# Shaping a minibinder against sigma-24

Our target was the RNA polymerase subunit sigma-24 from an unclassified Lentisphaerota bacterium, possibly just one domain of it. The site lay near its C-terminus, on a set of helices and an adjoining loop, where lysines bordered aromatic and aliphatic side chains.

The target sequence: MTNTGDKQNAGKIAAFDALVSEYEGVLLRYVTRIVMRHDAAQDIVQDSFIKLFNNWEGELHPSPEISSWLYRVAHNCAVDHLRKETRRNLLHHRQAEERDEFTPPNRGEDFRLNESAEKAAAALHKLSLRDQQLIILKIYEEKSYKEISEITGLSVSNVGYILHFALKKLAEELKKSSAI

The starting binder, 68 residues long: SLKEMIKSLIEKSEKLYEATKDEELKLVLKGAKKDLIELLDSGESPEVIAEKLEIVKDFFEFLEKQSQ

Predicted complex (target, then binder):
């Protein structure tokens, strides 16, 4: 009925606004570490919340299930964004972009990070996207193995193995930058 | 042999499981034991098995050092 539908829509919108307030900041931090571009990260996070609003069939309130879903969708969007950037770069700027594999992407005016944080970010971005995801989720987002398993679809044991090896690879990359 | 190494790692997973108070780590170790049991009957090539065992062995050695 129209009046009942209007009240349901208003309640859904209010609950959605509360969810955005709860998760937007942490999700933006997460995505920014992957794509290294704040404007791209903002678009990805916005798209993730739009997908939540349109596709979530339960109550729109903070929950571990919604949190895991948001991280999963945002990650997939970030990977798709990075793949599209790689394809565009191969078509338009192939030669210049291929020589930057050992240099972190520039984030415009963000060169003001301290040297240790910049080295850590550069080393992280030399690893595979899976390794980056697990390190970011565990170290920076402080997720449990079980939460990471739900976000990634990996078994809890595989999260343990991959994360351990990813941290070893990160340490090796940091040693290379220090040896210079 | 690879089968003897798998059995040894299963035993180590059980020892680590009993030694830790971390409930999330217990879940990881239970899953690791299941992975190793499945590997015994997997029919995978010796090269694939050896690679998987090296990963699990290195992880268990890391966990063992942290418990001490």
């Amino acid at each position: 009925m129209t009046n009942t539908g209007d009240k349901q829509n208003a309640g859904k919108i209010a609950a959605f606004d509360a969810l955005v307030s709860e998760y937007e900041g942490v999700l933006l931090r997460y995505v920014t570490r992957i794509v290294m571009r704040h404007d791209a990260a903002q678009d990805i996070v916005q798209d993730s919340f739009i997908k939540l609003f349109n596709n979530w069939e339960g109550e729109l309130h903070p929950s571990p299930e919604i949190s895991s879903w948001l991280y999963r969708v945002a990650h997939n969007c970030a990977v798709d964004h990075l793949r599209k950037e790689t394809r565009r770069n191969l078509l338009h700027h192939r030669q210049a972009e291929e020589r930057d594999e050992f240099t972190p992407p520039n984030r415009g005016e963000d060169f003001r990070l301290n040297e240790s944080a910049e080295k850590a970010a550069a080393a992280l971005h030399k690893l595979s996207l899976r390794d980056q995801q697990l390190i970011i989720l565990k170290i920076y987002e402080e997720k449990s193995y079980k939460e990471i398993s739900e976000i990634t679809g990996l078994s809890v044991s595989n999260v343990g193995y991959i994360l351990h090896f990813a941290l070893k690879k990160l340490a090796e990359e940091l040693k290379k930058s220090s040896a210079i | 042999s690879l089968k003897e190494m798998i059995k040894s790692l299963i035993e180590k997973s059980e020892k680590l499981y009993e030694a830790t108070k971390d409930e999330e780590l217990k879940l990881v170790l239970k899953g690791a034991k299941k992975d190793l049991i499945e590997l015994l009957d997997s029919g995978e090539s010796p090269e694939v098995i050896a690679e998987k065992l090296e990963i699990v062995k290195d992880f268990f050695e890391f966990l063992e050092k942290q418990s001490q």

All structures and outcomes here were computed, and no experiment backs these predictions of interface quality.

The binder began with two helices against the target. On helix 2, Glu24 touched the target's Ser144, Val28 lay against Tyr145 and Val156, and Asp35 hydrogen-bonded to Ser157 and Tyr161. The binder's Ala32, Ile55, Val56 and Phe59 surrounded that same Tyr161, while Asp58 and Phe62, on helix 3, reached the target's His164. Each variant was built on the running best and compared with it.

## 1. L27D, V56I and F62W

With L27D, V56I and F62W, the modelled interface improved. The binder's residue 27 still only grazed the target's Val156, residue 56 still lay against Tyr161, and residue 62 against His164. The larger isoleucine and tryptophan may have buried more surface, but the unchanged partners left the cause unclear. All three edits were carried forward.

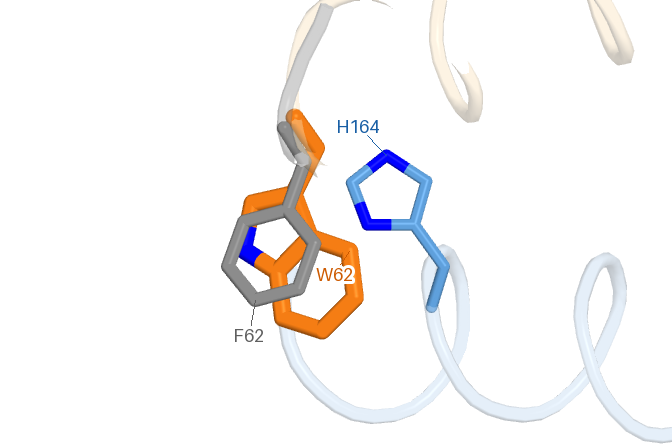
F62W beside the target's His164, with the old side chain gray, the new one orange and target residues blue. Each close-up shows one of several predicted models, with close polar atoms joined by dashes; the text counts only contacts that most of the models share.

## 2. E24D and D58E

The pair E24D and D58E brought a predicted gain. In the running best, the binder's Glu24 formed a salt bridge with the target's Lys138 and touched Ser144 and Tyr145. The shorter Asp24 kept all this and added a hydrogen bond to the Tyr145 backbone.

On helix 3, the longer Glu58 preserved the salt bridge to the target's Lys168, the hydrogen bond to His164 and the contact with Phe165, and now also packed against His164. Either acid may have gained a more suitable reach, and both were kept.

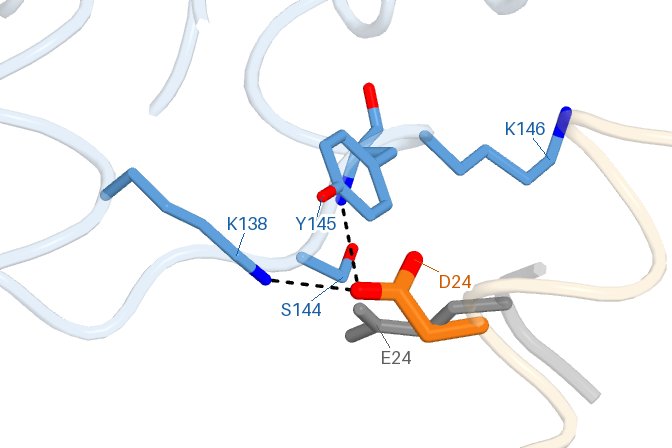
E24D with the target's Lys138, Ser144, Tyr145 and Lys146.

## 3. D24Q, D27S, G31V and F59Y

Combining D24Q, D27S, G31V and F59Y made the modelled interface deteriorate sharply. The binder could no longer be placed reliably, so we can reason only from the old contacts. Gln24 lacked the charge that had paired with the target's Lys138, and Tyr59 added a hydroxyl where phenylalanine had fitted against Gly160, Tyr161 and His164. Val31 might also have crowded the target's Ser157. The running best stood.

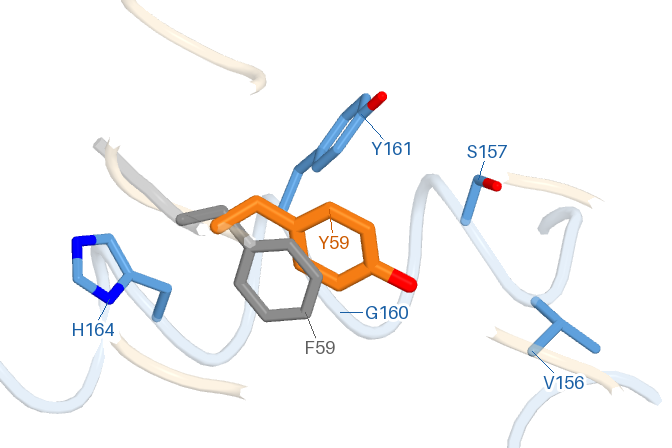
F59Y with the target's Val156, Ser157, Gly160, Tyr161 and His164.

## 4. L25I, G31D, V48T and W62F

The variant carrying L25I, G31D, V48T and W62F came out about level by the score. Yet the binder's Asp31 packed against the target's Val156 and Ser157 and hydrogen-bonded to both, where glycine had hardly made contact. Ile25 leaned more firmly on the target's Tyr145, Phe62 still met His164, and residue 48 stayed off the interface.

Why did the extra bonds bring nothing? Perhaps stripping water from the aspartate, or shrinking the tryptophan, offset them. None of these edits was kept.

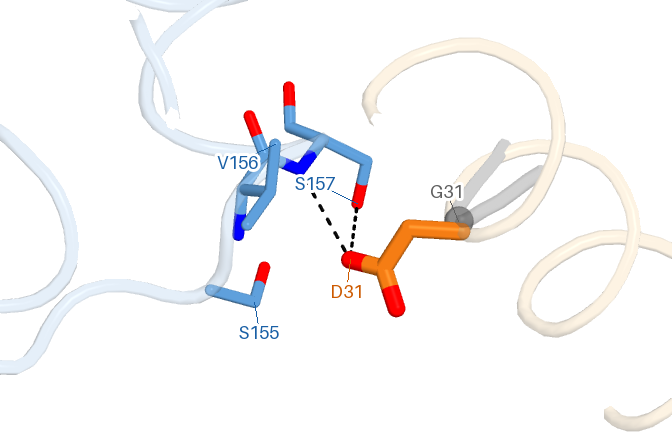
G31D with the target's Ser155, Val156 and Ser157.

## 5. K3R and E54D

K3R and E54D left the modelled interface essentially unchanged. Neither binder position, one on helix 1 and one on helix 3, held a steady target contact before or after. Both swaps also preserved charge, so there was presumably little for the target to notice. We stayed with the running best.

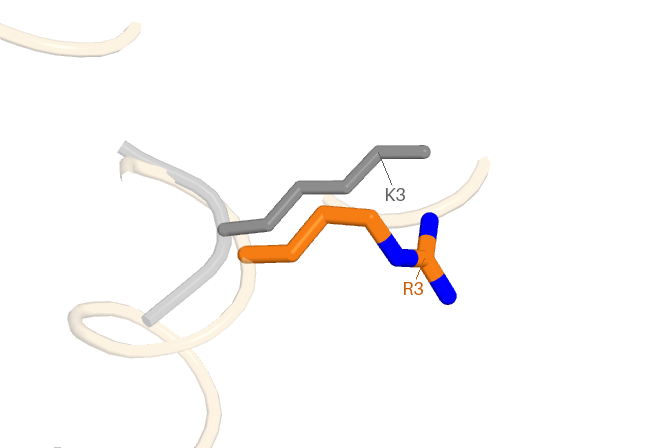
K3R, with no target residue close enough to draw.

## 6. V48T and E54D

Pairing V48T with E54D gave no appreciable predicted change. Both sat on the binder's helix 3, and neither old nor new side chains made lasting contact with the target. Threonine resembles valine in shape, so the helix probably accommodated it. Neither edit went forward.

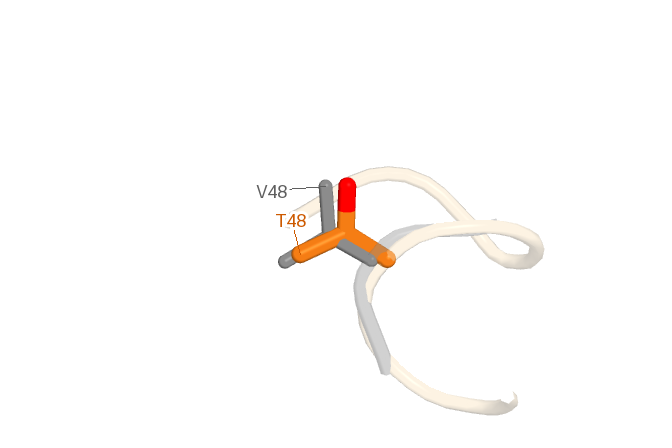
V48T, with no target residue near enough to show.

## 7. A32S, D35E and F59I

A32S, D35E and F59I produced a large predicted loss, with no dependable bound arrangement. All three binder positions had touched the target's Tyr161. Serine made a small nonpolar contact polar, glutamate lengthened the acid that had bonded to Ser157 and Tyr161, and isoleucine removed the flat ring over Gly160. Any of these could have disturbed the fit, and all were discarded.

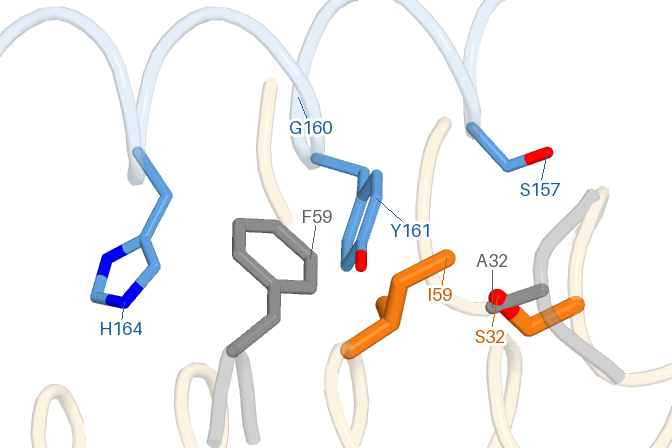
F59I and A32S with the target's Ser157, Gly160, Tyr161 and His164.

## 8. D24N, L25Q and I55E

With D24N, L25Q and I55E, the design was far inferior by the score, and its placement became uncertain. The binder's Asn24 resembled aspartate in shape but could not form the salt bridge to the target's Lys138. Glu55 put a charge where isoleucine had packed on the target's Tyr161 and Phe165. Both seemed likelier causes than losing the binder's Leu25, which had only brushed Tyr145. The running best remained.

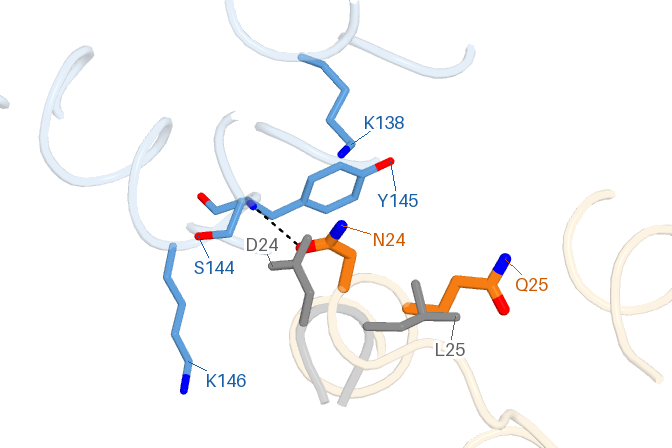
D24N and L25Q with the target's Lys138, Ser144, Tyr145 and Lys146.

## 9. G31T, A32I, I55L and E58L

The modelled interface deteriorated severely under G31T, A32I, I55L and E58L. No trustworthy complex emerged. The binder's Thr31 and Ile32 brought branched bulk to positions facing the target's Ser157 and Tyr161, where space may have been tight. Leu55 reshaped another contact with Tyr161, and Leu58 gave up the acid that had engaged His164 and Lys168. All four were dropped.

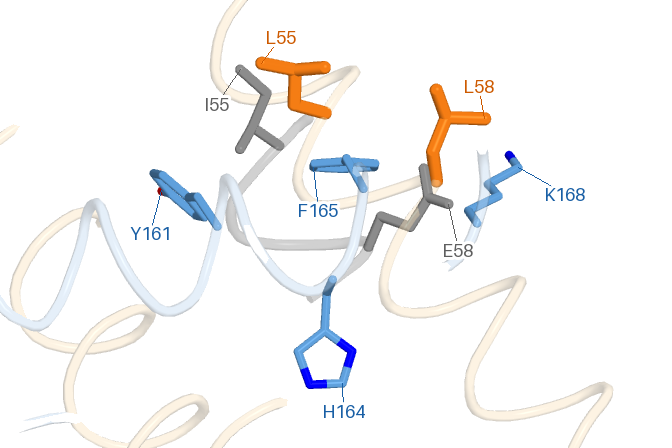
E58L and I55L with the target's Tyr161, His164, Phe165 and Lys168.

## 10. D24Y, I55W and E58L

D24Y, I55W and E58L led to a heavy predicted loss. Together they removed the binder's acids facing the target's Lys138 and Lys168, and put a bulky indole where isoleucine had met Tyr161 and Phe165. With the binding position now unresolved, we could not separate lost charge from crowding. The running best was retained.

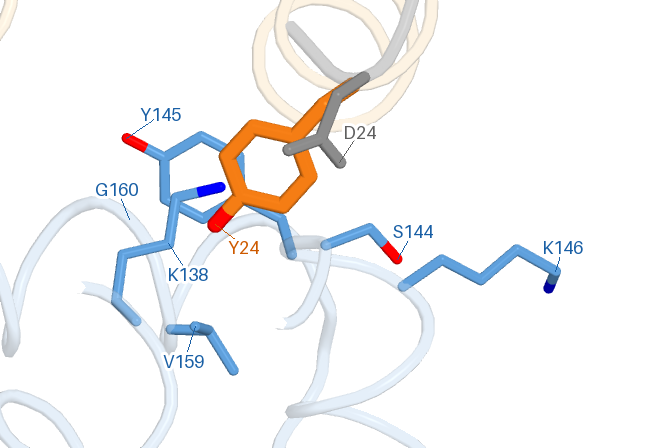
D24Y, laid onto the earlier design's pose, near the target's Lys138, Ser144, Tyr145 and Lys146.

## 11. I55F and F59H

The variant with I55F and F59H was markedly inferior by the score. Locally, little looked amiss: the binder's Phe55 still touched the target's Tyr161 and Phe165, and His59 kept phenylalanine's partners while adding a hydrogen bond to His164.

But the binder's Ala32, Asp35 and Ile56 all lost their contacts with the target's Tyr161. The new rings may have shifted the packing around that tyrosine, at a cost the added bond could not repay. Both edits were set aside.

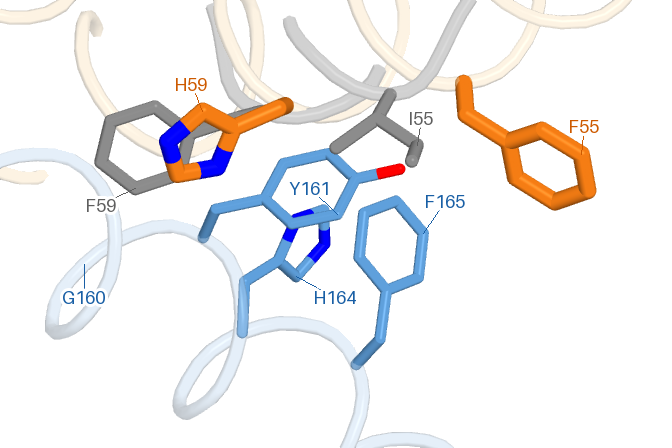
F59H and I55F with the target's Gly160, Tyr161, His164 and Phe165.

## 12. E11A, L25R, G31A and L53A

E11A, L25R, G31A and L53A improved the modelled interface. The binder's Ala31 packed against the target's Val156 and Ser157, where glycine had scarcely reached. Its methyl group plausibly filled a small gap, and alanine also favors helices. Arg25 gave up leucine's faint touch on the target's Tyr145, while binder positions 11 and 53 stayed out of contact.

Elsewhere, the binder's Asp27 gained a salt bridge to the target's Lys146, and Trp62 reached Leu163. Meanwhile, Glu58 lost its hydrogen bond to His164 and its contact with Phe165, and Phe59 left His164. No single edit could be credited for this resettling, and all four entered the running best.

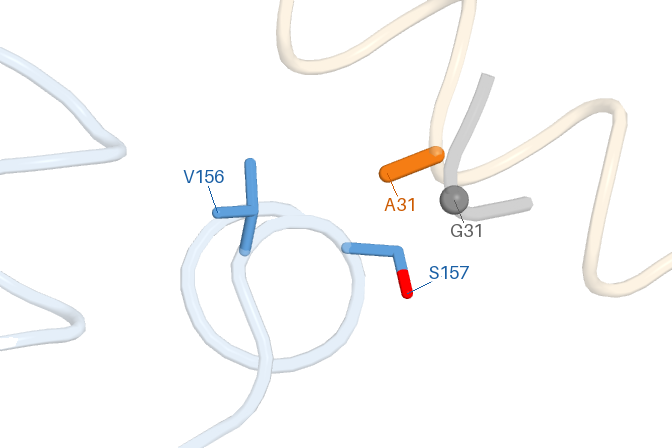
G31A with the target's Val156 and Ser157.

## 13. D24E and V28P

A steep predicted loss followed D24E and V28P, leaving the binder without a well-defined position. Glutamate at 24 had paired with the target's Lys138 earlier, so proline was the stronger suspect. It replaced the valine lying against the target's Tyr145 and Val156, and, lacking a backbone NH, it may have distorted helix 2. Neither edit was adopted.

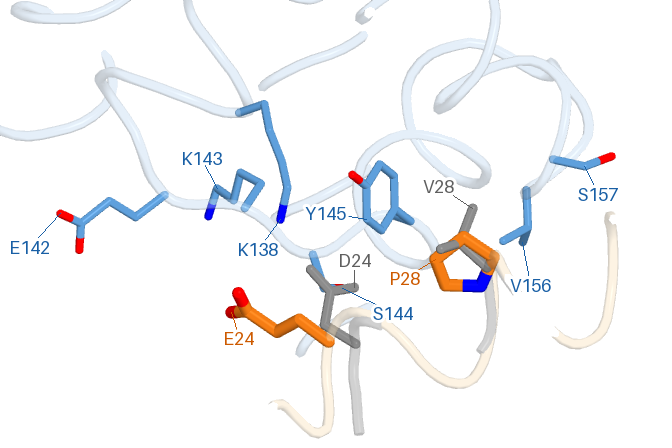
D24E and V28P, laid onto the earlier design's pose, near the target's Lys138, Ser144, Tyr145 and Val156.

## 14. D24F and I56Y

With D24F and I56Y, the modelled interface deteriorated greatly. The binder's Phe24 could offer neither the salt bridge to the target's Lys138 nor the side-chain hydrogen bond to the Tyr145 backbone. Tyr56 may also have been too large for isoleucine's place against the target's Tyr161. There was no reliable structure to settle the question, and the running best held.

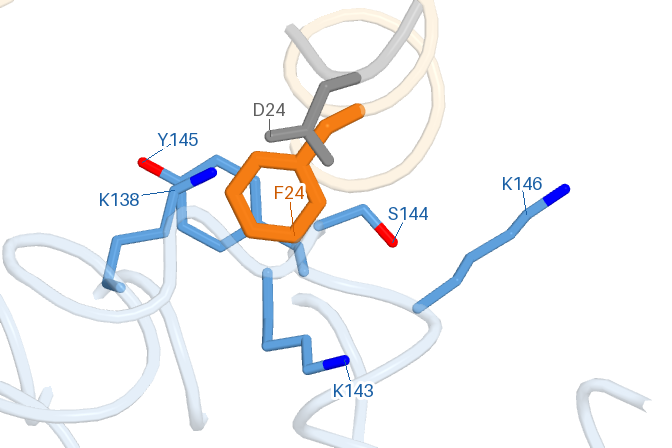
D24F, laid onto the earlier design's pose, near the target's Lys138, Ser144, Tyr145 and Lys146.

## 15. E23Q and W62F

E23Q and W62F yielded neither a clear predicted gain nor a loss. The binder's residue 23 made no steady contact in either form. Phe62 kept tryptophan's contacts with the target's His164 and Leu167 but lost Leu163, suggesting that the smaller ring covered enough of this patch. The edits were not carried forward.

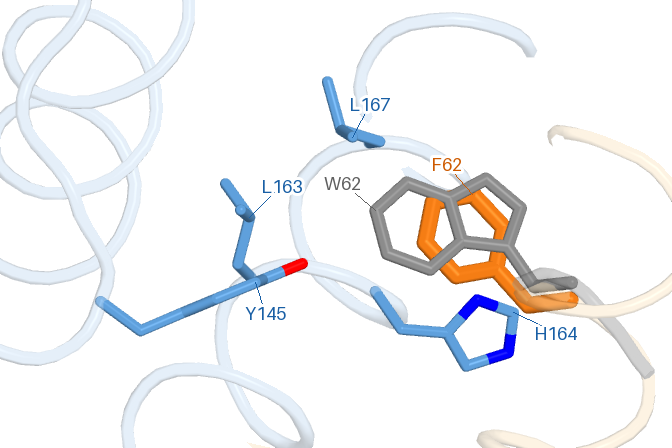
W62F with the target's Tyr145, Leu163, His164 and Leu167.

## What this target wants from a binder

The best design overall was variant 12. It carried E11A, E24D, L25R, L27D, G31A, L53A, V56I, D58E and F62W, and was far superior to the start by the score, with a confidently predicted interface.

Its sequence: SLKEMIKSLIAKSEKLYEATKDEDRKDVLKAAKKDLIELLDSGESPEVIAEKAEIIKEFFEWLEKQSQ

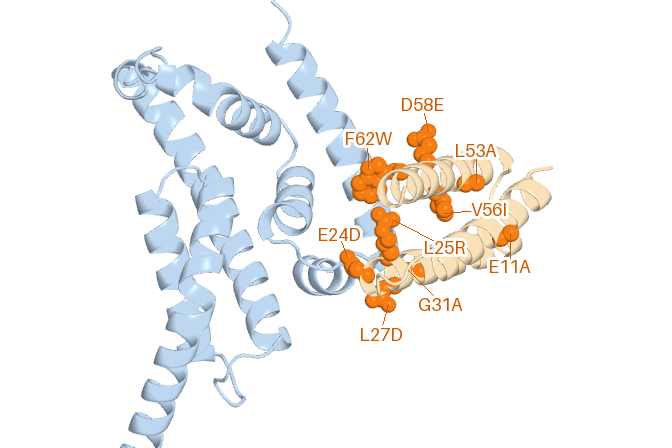
The whole final complex, with the target pale blue, the binder pale orange and side chains that differ from the start as orange spheres.

The predictions favored a close-fitting, largely nonpolar center. The binder's Ala32, Ile55, Ile56 and Phe59 gathered around the target's Tyr161, with Asp35 hydrogen-bonding to it and to Ser157. Alongside, the binder's Val28 covered Tyr145 and Val156, a small Ala31 fitted against Val156 and Ser157, and an aromatic at 62, tryptophan or phenylalanine, lay over His164 and Leu167.

Around that center, they favored acids facing the target's lysines: Asp24 with Lys138 and the Tyr145 backbone, Asp27 with Lys146, and Glu58 with Lys168.

Because edits always came in groups, the cautions remain inferences. The predictions argued against removing the charge at binder positions 24 or 58, placing proline at 28, adding branched bulk at 31 or 32, replacing Phe59, or putting charges or large rings into the nonpolar packing around the target's Tyr161.